The target is an FHA domain-containing protein from Comamonas: MAKDILVKDKKRLSLHTWSVEEGFSTIGRDPGSRFMLDHPSVSRSHGAFFLRERAGVLTIEDHGSTNGTLVNGVPVKRKILFAGDVVQIGDFQLYILQGSAAQGQPGPALGSGRA

We start from this antibody Fv, with VH and VL each numbered sequentially: VH: EVQLQQSGPELVKPGASVKMSCKASGYDFTSYDMHWVKQKPGQGLEWIGYIDPDLDTTKYNEKFKGKATLTSDKSSSTAYMELSSLTSEDSAVYYCARSSPLDYWGQGTLVTVSA VL: DIVMTQSPATLSVTPGDRVSLSCRASQSVLHVLHWYRQKSHESPRLLIKYVSQRESGIPSRFSGSGSGSDFTLSINSVEPEDVGVYYCQNFYDGRITFGSGTKLEIK

Predicted structure:
């Protein structure tokens, strides 16, 4: 199940990686958010990830945000996420990565010379 | 340390207005919403509304629209609530609290409306 | 408009008892469910956030659980200092709804 998320700012093309851990992790403009997105397009208490690591289930919740939370272009209140899904929160796109382990082993490379 | 220091008790007549304050210290005032909560003697907690002190935007419980007005002053790190057209139903303790969740509360301001 | 109903309204216990306080929402809610304790003549204090996360400094005898519309605050061995009124709280779209409250008292 995906634990790593690639965060892309659509306007600035900046990239960051988040690692979601077991349990509830808040997303928002609030400094106290586990995953802070400091931009006016993001609500202070925008939403959260909920990861049940043993079940391999990652869920996104929208907590009544001003601009909503979209999964693959569709507004959601709550949705189970899979690798390859794209979550939009304000001006940010969150790419749900394949469940690459935090074990340090590179995942299968697309277009590697070994393929 | 985070502190929310509220103004002292108010004894006021019916029909008057009262304005109370909540001075914040120990954190960046503009980074969190400030909520206000009413508690009548011997009764539960009732949410009034909040202000975003960065944007000066507010949201109110419908029950308190027209009754309560929330403002803030960034330069003094102080949130304010004004209650208008006071009646005996407005006699209560009023709390300010920082969101989210409401992790820090002021000590409360007692308002007594007496003829 | 979500209504948060807590039961029982009053709970009288003996120190050392295991107790459970119920919070029921009028419709299914997300995981933004918090618990507060208010001691006599004091401001409320956050105990549990997001259903089950204990706030810093809260004793391990407090725990929270639940999902959907049914939530529980548990105290596995009540102490005299636990006397007070307990409130659950829902949050959605910037709006807060408090539960009706459960008063915990010692026999």
């Amino acid at each position: 199940m995906a634990k790593d998320i690639l965060v892309k700012d659509k306007k600035r093309l900046s990239l960051h990686t988040w690692s979601v851990e077991e349990g509830f992790s808040t997303i928002g403009r609030d400094p106290g958010s586990r995953f802070m997105l400091d931009h006016p397009s993001v609500s202070r208490s925008h939403g959260a990830f909920f990861l049940r690591e043993r079940a391999g289930v990652l869920t996104i919740e929208d907590h009544g945000s001003t601009n909503g939370t979209l999964v693959n272009g569709v507004p959601v209140k709550r949705k189970i996420l899979f690798a390859g899904d794209v979550v939009q929160i304000g001006d940010f796109q969150l790419y749900i990565l394949q469940g690459s382990a935090a074990q340090g082993q590179p995942g299968p490379a697309l277009g590697s010379g070994r393929a | 340390e985070v502190q929310l220091q509220q103004s002292g008790p108010e004894l006021v007549k019916p029909g008057a207005s009262v304005k109370m304050s909540c001075k914040a210290s120990g954190y960046d005032f503009t980074s969190y919403d400030m909520h206000w909560v009413k508690q009548k003697p011997g009764q539960g907690l009732e949410w009034i509304g909040y202000i975003d002190p960065d944007l000066d935007t507010t949201k109110y419980n419908e029950k308190f629209k027209g009754k309560a007005t929330l403002t803030s002053d960034k330069s003094s790190s102080t949130a304010y609530m004004e209650l208008s057209s006071l009646t005996s139903e407005d006699s209560a303790v009023y709390y300010c609290a920082r969101s989210s969740p409401l992790d820090y509360w002021g000590q409360g301001t007692l308002v007594t409306v007496s003829a | 408009d979500i209504v948060m109903t807590q039961s029982p309204a009053t709970l009288s216990v003996t120190p050392g008892d295991r107790v459970s306080l119920s919070c029921r929402a009028s419709q299914s809610v997300l995981h933004v469910l918090h618990w507060y304790r208010q001691k006599s003549h004091e401001s409320p204090r956050l105990l549990i956030k997001y259903v089950s996360q204990r706030e810093s400094g809260i004793p391990s005898r407090f725990s929270g659980s639940g999902s959907g519309s049914d939530f529980t605050l548990s105290i596995n061995s009540v102490e005299p200092e636990d006397v007070g009124v307990y409130y659950c709280q829902n949050f959605y779209d910037g709006r807060i709804t408090f539960g009706s409250g459960t008063k915990l008292e010692i026999k």

The structures and binding effects here, however plausible, are computed rather than measured.

## Trial 1: Three loops at once

After VH Asp33Asn + VH Pro101Tyr + VL Leu30Phe, the predicted affinity for the target is higher. VH Asn33 stays against target Arg44, trading a salt bridge for a hydrogen bond. VH Tyr101 grazes target Asp30 and Gly32, where proline has no lasting contact, and VH Ser99 gains a hydrogen bond to that aspartate. VL Phe30 keeps leucine's contacts with target Glu61, Lys77 and Arg78 but leaves His63, while VL Tyr92 loses target Lys77. We cannot divide the credit, and all three substitutions enter the parent sequence, our best design so far.

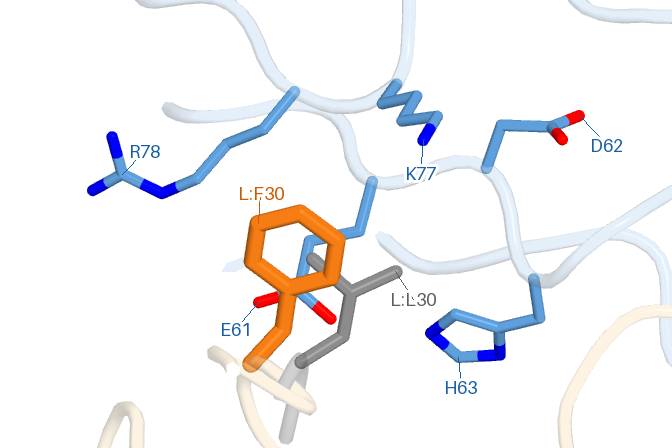
VL Leu30Phe is shown with the old side chain gray, the new one orange, and target residues including Glu61, Lys77 and Arg78 blue. In every panel, a dashed line is a polar contact in that particular model; only those that persist from model to model count as bonds in the text.

## Trial 2: Smaller VH side chains

For the VH Ser31Gly + VH Asp54Ala + VH Ser100Ala variant, the modelled interface binds worse. VH Gly31 keeps the backbone hydrogen bond to target Arg44 but no longer rests on Pro31. VH Ala100 lacks the hydroxyl that bonds to target Ser45, and VH position 54 remains marginal. VL Gln53 also loses its bond to the backbone of target Phe24. These small losses probably add up, and we keep the parent sequence.

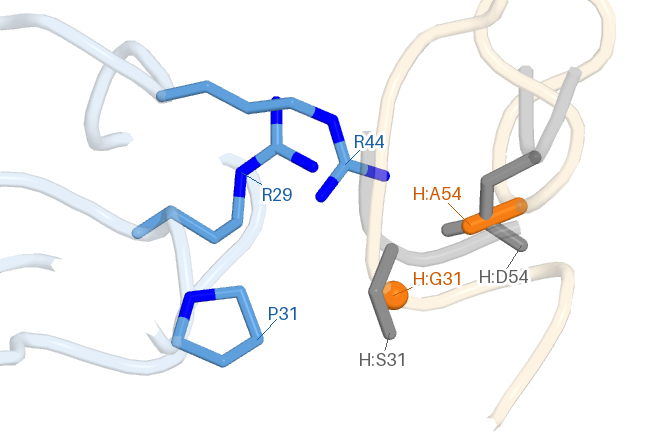
VH Ser31Gly + VH Asp54Ala appear beside target Arg29, Pro31 and Arg44.

## Trial 3: Aspartate at VL 30

Introducing VL Phe30Asp is expected to lower binding sharply, so phenylalanine stays. Its ring lies against target Glu61, Lys77 and Arg78, whereas the variant cannot be placed reliably on the target. The basic neighbors might seem to invite an acid, but aspartate probably covers their long side chains poorly and may repel the glutamate.

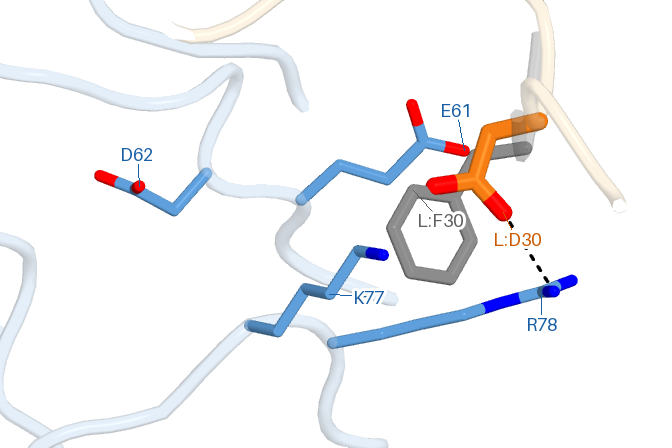
VL Phe30Asp is shown with target Glu61, Asp62, Lys77 and Arg78.

## Trial 4: Arginine at VL 50

What VL Tyr50Arg does, basically, is greatly reduce predicted binding. Tyrosine sits against target Phe24 and Thr26, and with arginine no dependable complex emerges. A flexible, charged side chain is presumably a poor replacement for a ring on this uncharged patch. We keep tyrosine.

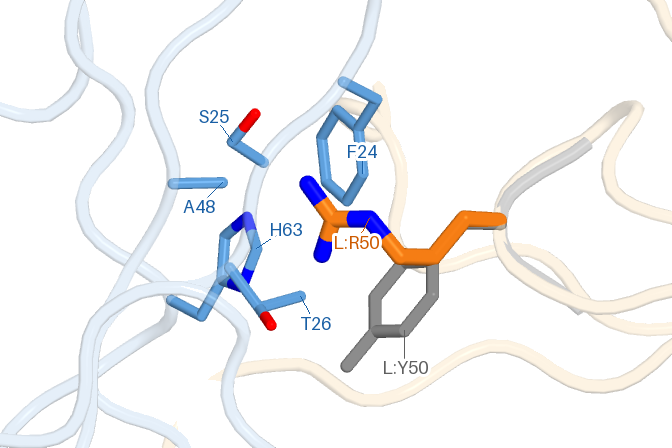
VL Tyr50Arg is overlaid on the earlier design's pose, near target Phe24, Thr26 and His63.

## Trial 5: Isoleucine at VH 31

Taken alone, the VH Ser31Ile variant is predicted to bind far less tightly than the parent sequence, and we drop it. Serine fits against target Pro31 and makes a backbone hydrogen bond to Arg44. The variant's position is uncertain, so we can only infer that a bulky, branched side chain crowds this spot.

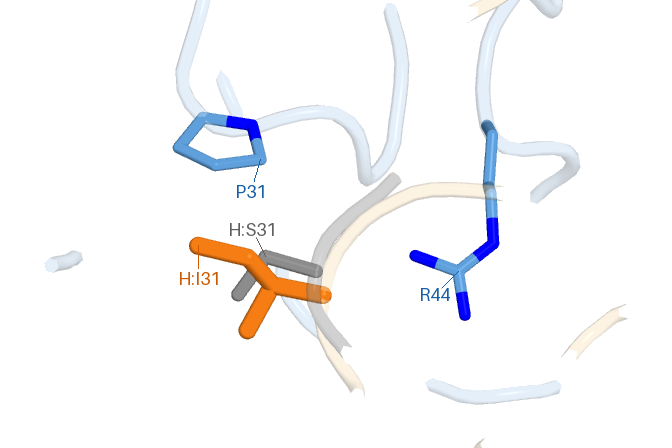
VH Ser31Ile appears with target Pro31 and Arg44.

## Trial 6: Asparagine at VL 50

After VL Tyr50Asn, the computed affinity is much lower. Tyrosine's fit against target Phe24 and Thr26 gives way to an unresolved binding arrangement. Asparagine is neutral, so charge cannot explain both results at this position; the missing ring is the likelier common cause. The parent sequence stands.

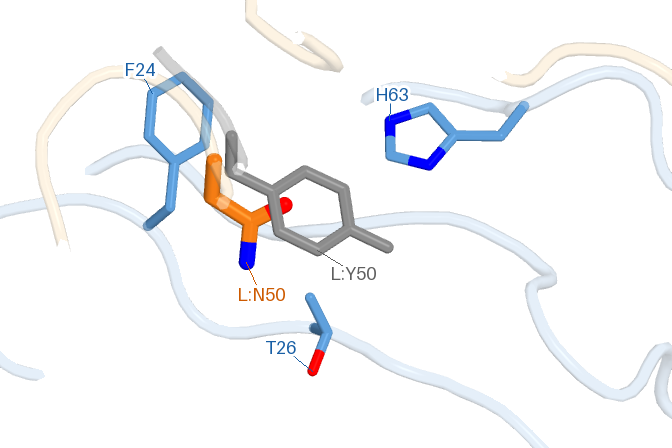
VL Tyr50Asn is drawn beside target Phe24, Thr26 and His63.

## Trial 7: Two reversions and a serine

For the VH Asn33Asp + VH Asp54Ser + VH Tyr101Pro variant, the interface is predicted to bind worse. VH Asp33 recovers its salt bridge to target Arg44, and VH Ser54 turns a glancing contact with that arginine into a hydrogen bond. But VH Pro101 loses touch with the target, and VH Ser99 loses its bond to target Asp30. Since VL Phe30 is still present, the first trial's VH substitutions seem to contribute, though the new serine clouds the comparison. Nothing carries forward.

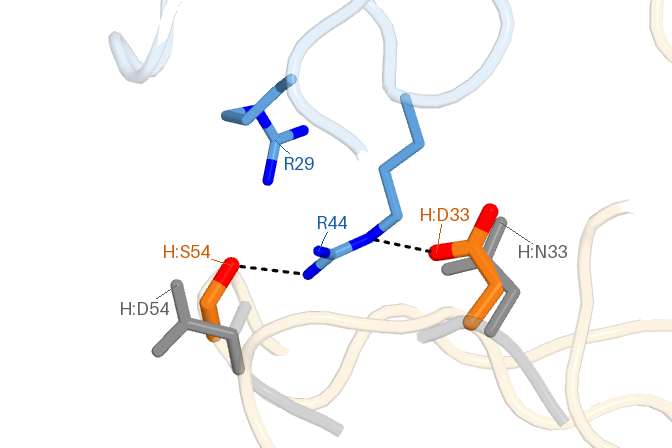
VH Asn33Asp + VH Asp54Ser are shown with target Arg29 and Arg44.

## Trial 8: Short, branched side chains

Introducing VH Tyr32Thr + VH Asp52Thr + VL Tyr92Val is expected to weaken binding severely. In the parent sequence, which we retain, VH Tyr32 covers target Asp30 and Pro31, VH Asp52 forms salt bridges with target Arg29 and Arg44, and VL Tyr92 rests on target His63 and Gly64. The variant yields no trustworthy placement, and losing either ring or the charge could be responsible.

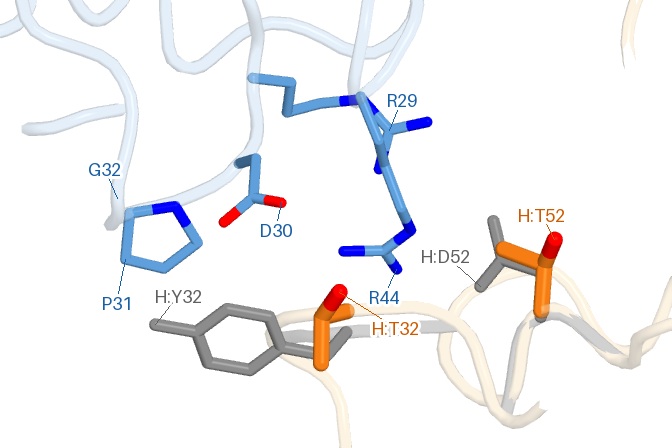
VH Tyr32Thr + VH Asp52Thr are superimposed on the earlier design's pose, by target Arg29, Asp30, Pro31 and Arg44.

## Trial 9: Isoleucines and a tryptophan

What VH Thr30Ile + VH Tyr101Ile + VL Tyr50Trp does, basically, is leave predicted binding about where it is. VH Ile30 preserves the backbone hydrogen bond to target Arg44. VL Trp50 still covers target Phe24 and Thr26 and also reaches His63, consistent with this patch suiting aromatics. Meanwhile, VH Ile101 makes no stable contact, and VH Ser99 and Ser100 lose their bonds to target Asp30 and Ser45, respectively. Gains and losses may cancel, and the parent sequence is unchanged.

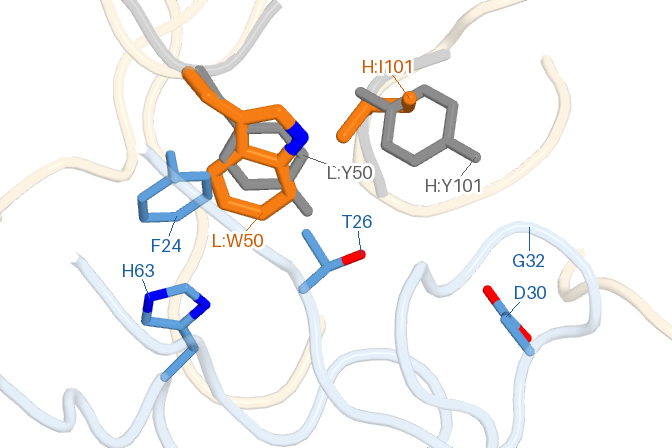
VL Tyr50Trp + VH Tyr101Ile appear with target Phe24, Thr26, Asp30, Gly32 and His63.

## Trial 10: Across the VL loops

Taken as a whole, the VL Phe30Glu + VL Gln53His + VL Tyr92Phe variant is expected to bind much less tightly, and we set it aside. The original residues contact target Glu61, Lys77 and Arg78, the Phe24 backbone, and His63 and Gly64; the new contacts are too uncertain to read. Given the aspartate result, an acid at VL position 30 is the natural suspect, although this trial does not isolate it.

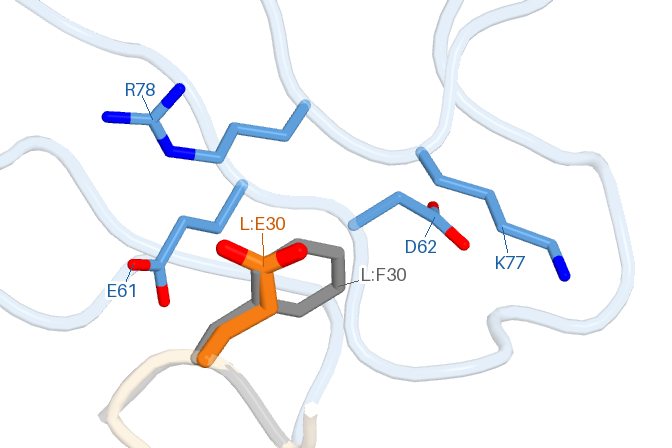
VL Phe30Glu is laid over the earlier design's pose, beside target Glu61, Asp62, Lys77 and Arg78.

## Trial 11: Tryptophan at VL 92

After VL Tyr92Trp, the modelled affinity is about the same. Either ring lies against target His63 and Gly64, but with tryptophan, neighboring VL Asp93 loses its contacts with those residues. The larger ring seems tolerated without offering an advantage, so tyrosine stays.

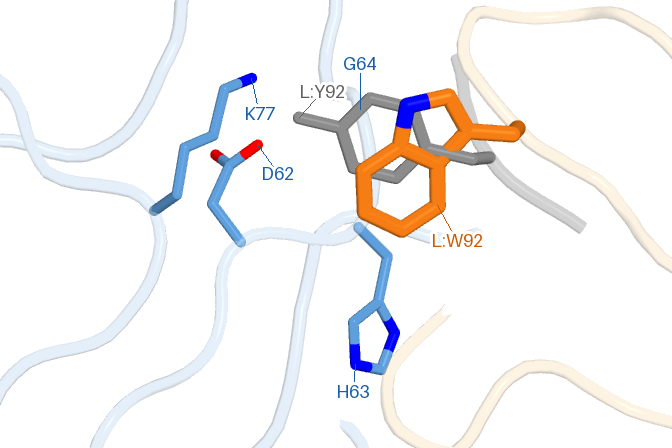
VL Tyr92Trp is shown near target His63 and Gly64.

## Trial 12: Proline at VH 55

For the VH Leu55Pro variant, the predicted interface binds essentially no differently. Leucine only brushes target Arg29, and proline has no persistent contact, so there is probably little to lose. We continue with leucine.

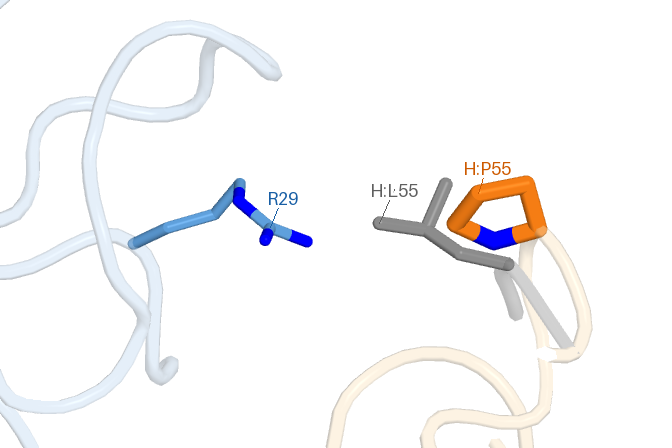
VH Leu55Pro is drawn with target Arg29.

## Trial 13: Glycine at VL 93

Introducing VL Asp93Gly is predicted to raise binding, and glycine joins the parent sequence. The hydrogen bond to target His63 runs from backbone to backbone and survives, while contact with target Gly64 disappears. The contacts alone do not explain the gain. Glycine may ease the loop's geometry, or removing the charge may help.

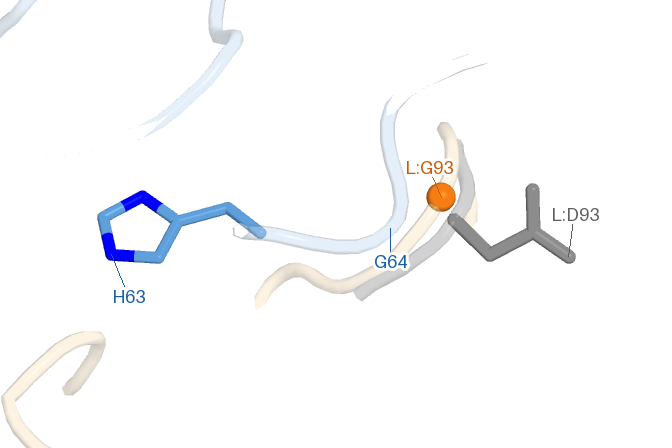
VL Asp93Gly appears beside target His63 and Gly64.

## Trial 14: Changes in charge and size

What VH Asp52Gln + VH Ser99Tyr + VL Tyr92Val does, basically, is cut predicted binding drastically, so we discard it. No credible bound arrangement emerges. Glutamine cannot keep the salt bridge from VH Asp52 to target Arg44, tyrosine may crowd the place where VH Ser99 lightly meets target Asp30, and valine removes the ring over target His63 and Gly64. As in the eighth trial, VH 52 and VL 92 change together, so their roles remain entangled.

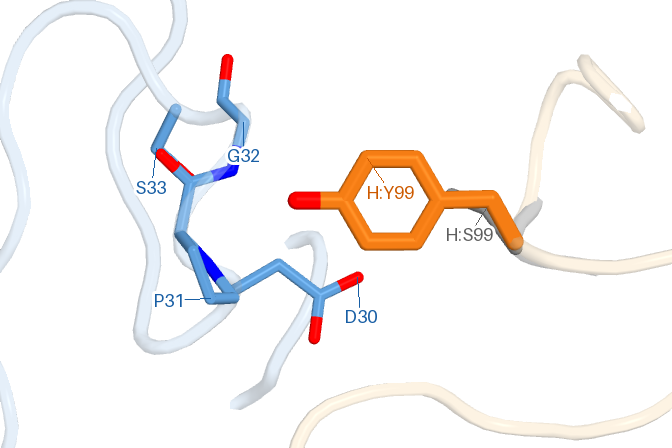
VH Ser99Tyr is overlaid on the earlier design's pose, near target Asp30, Pro31, Gly32 and Ser33.

## Trial 15: More polar side chains

Taken together, VH Thr57Lys + VL Phe91His + VL Gly94Glu give a variant predicted to bind more tightly than the parent sequence. VL His91 keeps a ring against target Ser45 and adds a hydrogen bond that phenylalanine cannot make. VH Lys57 newly skims target Thr66, and VL Glu94 just reaches target Ser43 and Thr66. VH Tyr101 gains a hydrogen bond to target Asp30, while VH Ser100 loses its bond to target Ser45 and VL His31 loses contact with target Phe50. Histidine is an appealing explanation, but it is not tested alone. All three substitutions carry forward.

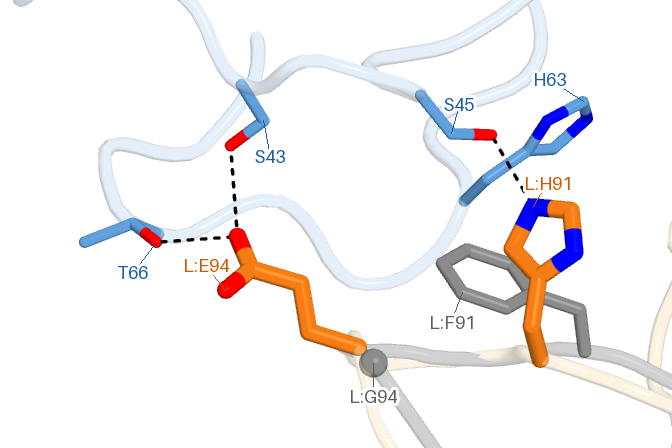
VL Phe91His + VL Gly94Glu are shown with target Ser43, Ser45, His63 and Thr66.

## Trial 16: Glycine at VH 54

After VH Asp54Gly, the computed affinity is roughly unchanged. Both residues make only faint contact with target Arg44, although VH Leu55 now settles against target Arg29. This aspartate appears dispensable, but with no clear gain we keep the parent sequence.

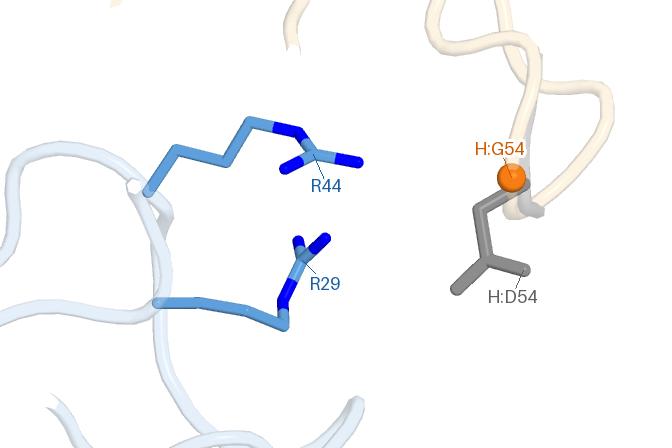
VH Asp54Gly is drawn near target Arg29 and Arg44.

## Trial 17: Leucine at VL 50

For the VL Tyr50Leu variant, the modelled interface binds worse, and tyrosine stays. Leucine loses target Phe24 and scarcely reaches Thr26. VH Ser99 and Tyr101 also lose their bonds to target Asp30, though VL Glu94 gains one to the backbone of target Ser45. The penalty is milder than with arginine or asparagine, suggesting that a nonpolar side chain partly replaces the ring.

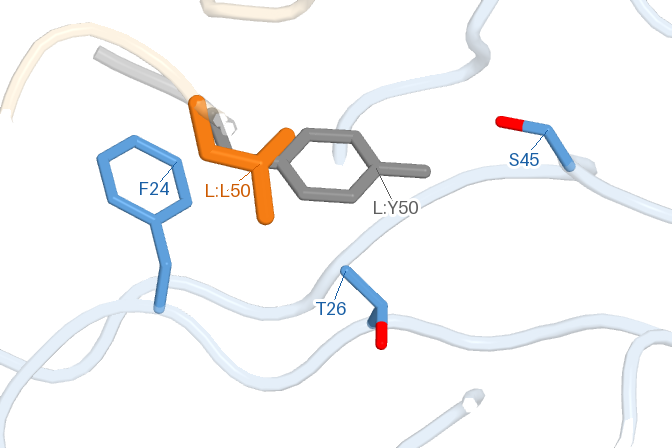
VL Tyr50Leu appears with target Phe24, Thr26 and Ser45.

## What this target wants

The best design overall comes from trial 15 and is predicted to bind far better than the start, with a confidently modelled interface. It carries VH Asp33Asn + VH Thr57Lys + VH Pro101Tyr + VL Leu30Phe + VL Phe91His + VL Asp93Gly + VL Gly94Glu.

Here is its sequence: VH: EVQLQQSGPELVKPGASVKMSCKASGYDFTSYNMHWVKQKPGQGLEWIGYIDPDLDKTKYNEKFKGKATLTSDKSSSTAYMELSSLTSEDSAVYYCARSSYLDYWGQGTLVTVSA VL: DIVMTQSPATLSVTPGDRVSLSCRASQSVFHVLHWYRQKSHESPRLLIKYVSQRESGIPSRFSGSGSGSDFTLSINSVEPEDVGVYYCQNHYGERITFGSGTKLEIK

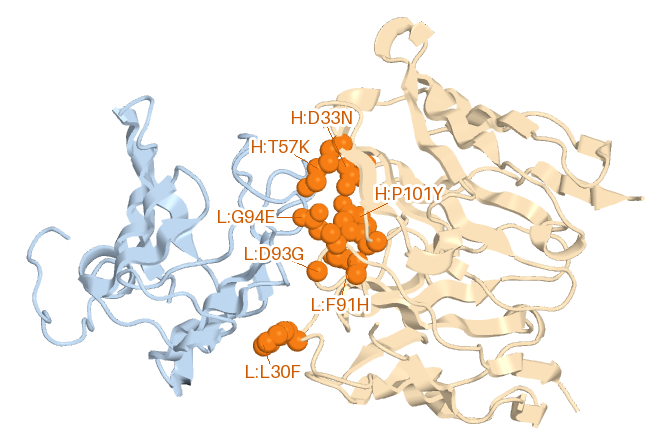
The final complex shows the target in pale blue and the binder in pale orange, with side chains that differ from the start as orange spheres.

On VL, the predictions favor aromatic rings: phenylalanine at 30 against target Glu61, Lys77 and Arg78; tyrosine, or possibly tryptophan, at 50 against target Phe24 and Thr26; and tyrosine or tryptophan at 92 against target His63 and Gly64. They also favor glycine at VL 93 and, within a group of substitutions, a hydrogen-bonding histidine at VL 91 facing target Ser45. VL His31 and Val32, never varied, hold target Glu61 and His63, respectively.

On VH, the favored design surrounds target Arg44 with backbone hydrogen bonds from positions 30 and 31, an amide at 33 and an acid at 52, which also pairs with target Arg29. VH Tyr32 covers target Asp30 and Pro31, while VH Ser99 and Tyr101 hydrogen-bond to that aspartate. Most of this evidence comes from combined substitutions, whereas single ones suggest room for change at VH 54 and 55.

Finally, the predictions argue against an acid at VL 30, a nonaromatic residue at VL 50, branched bulk at VH 31, and giving up the VH 52 acid together with the VL 92 ring.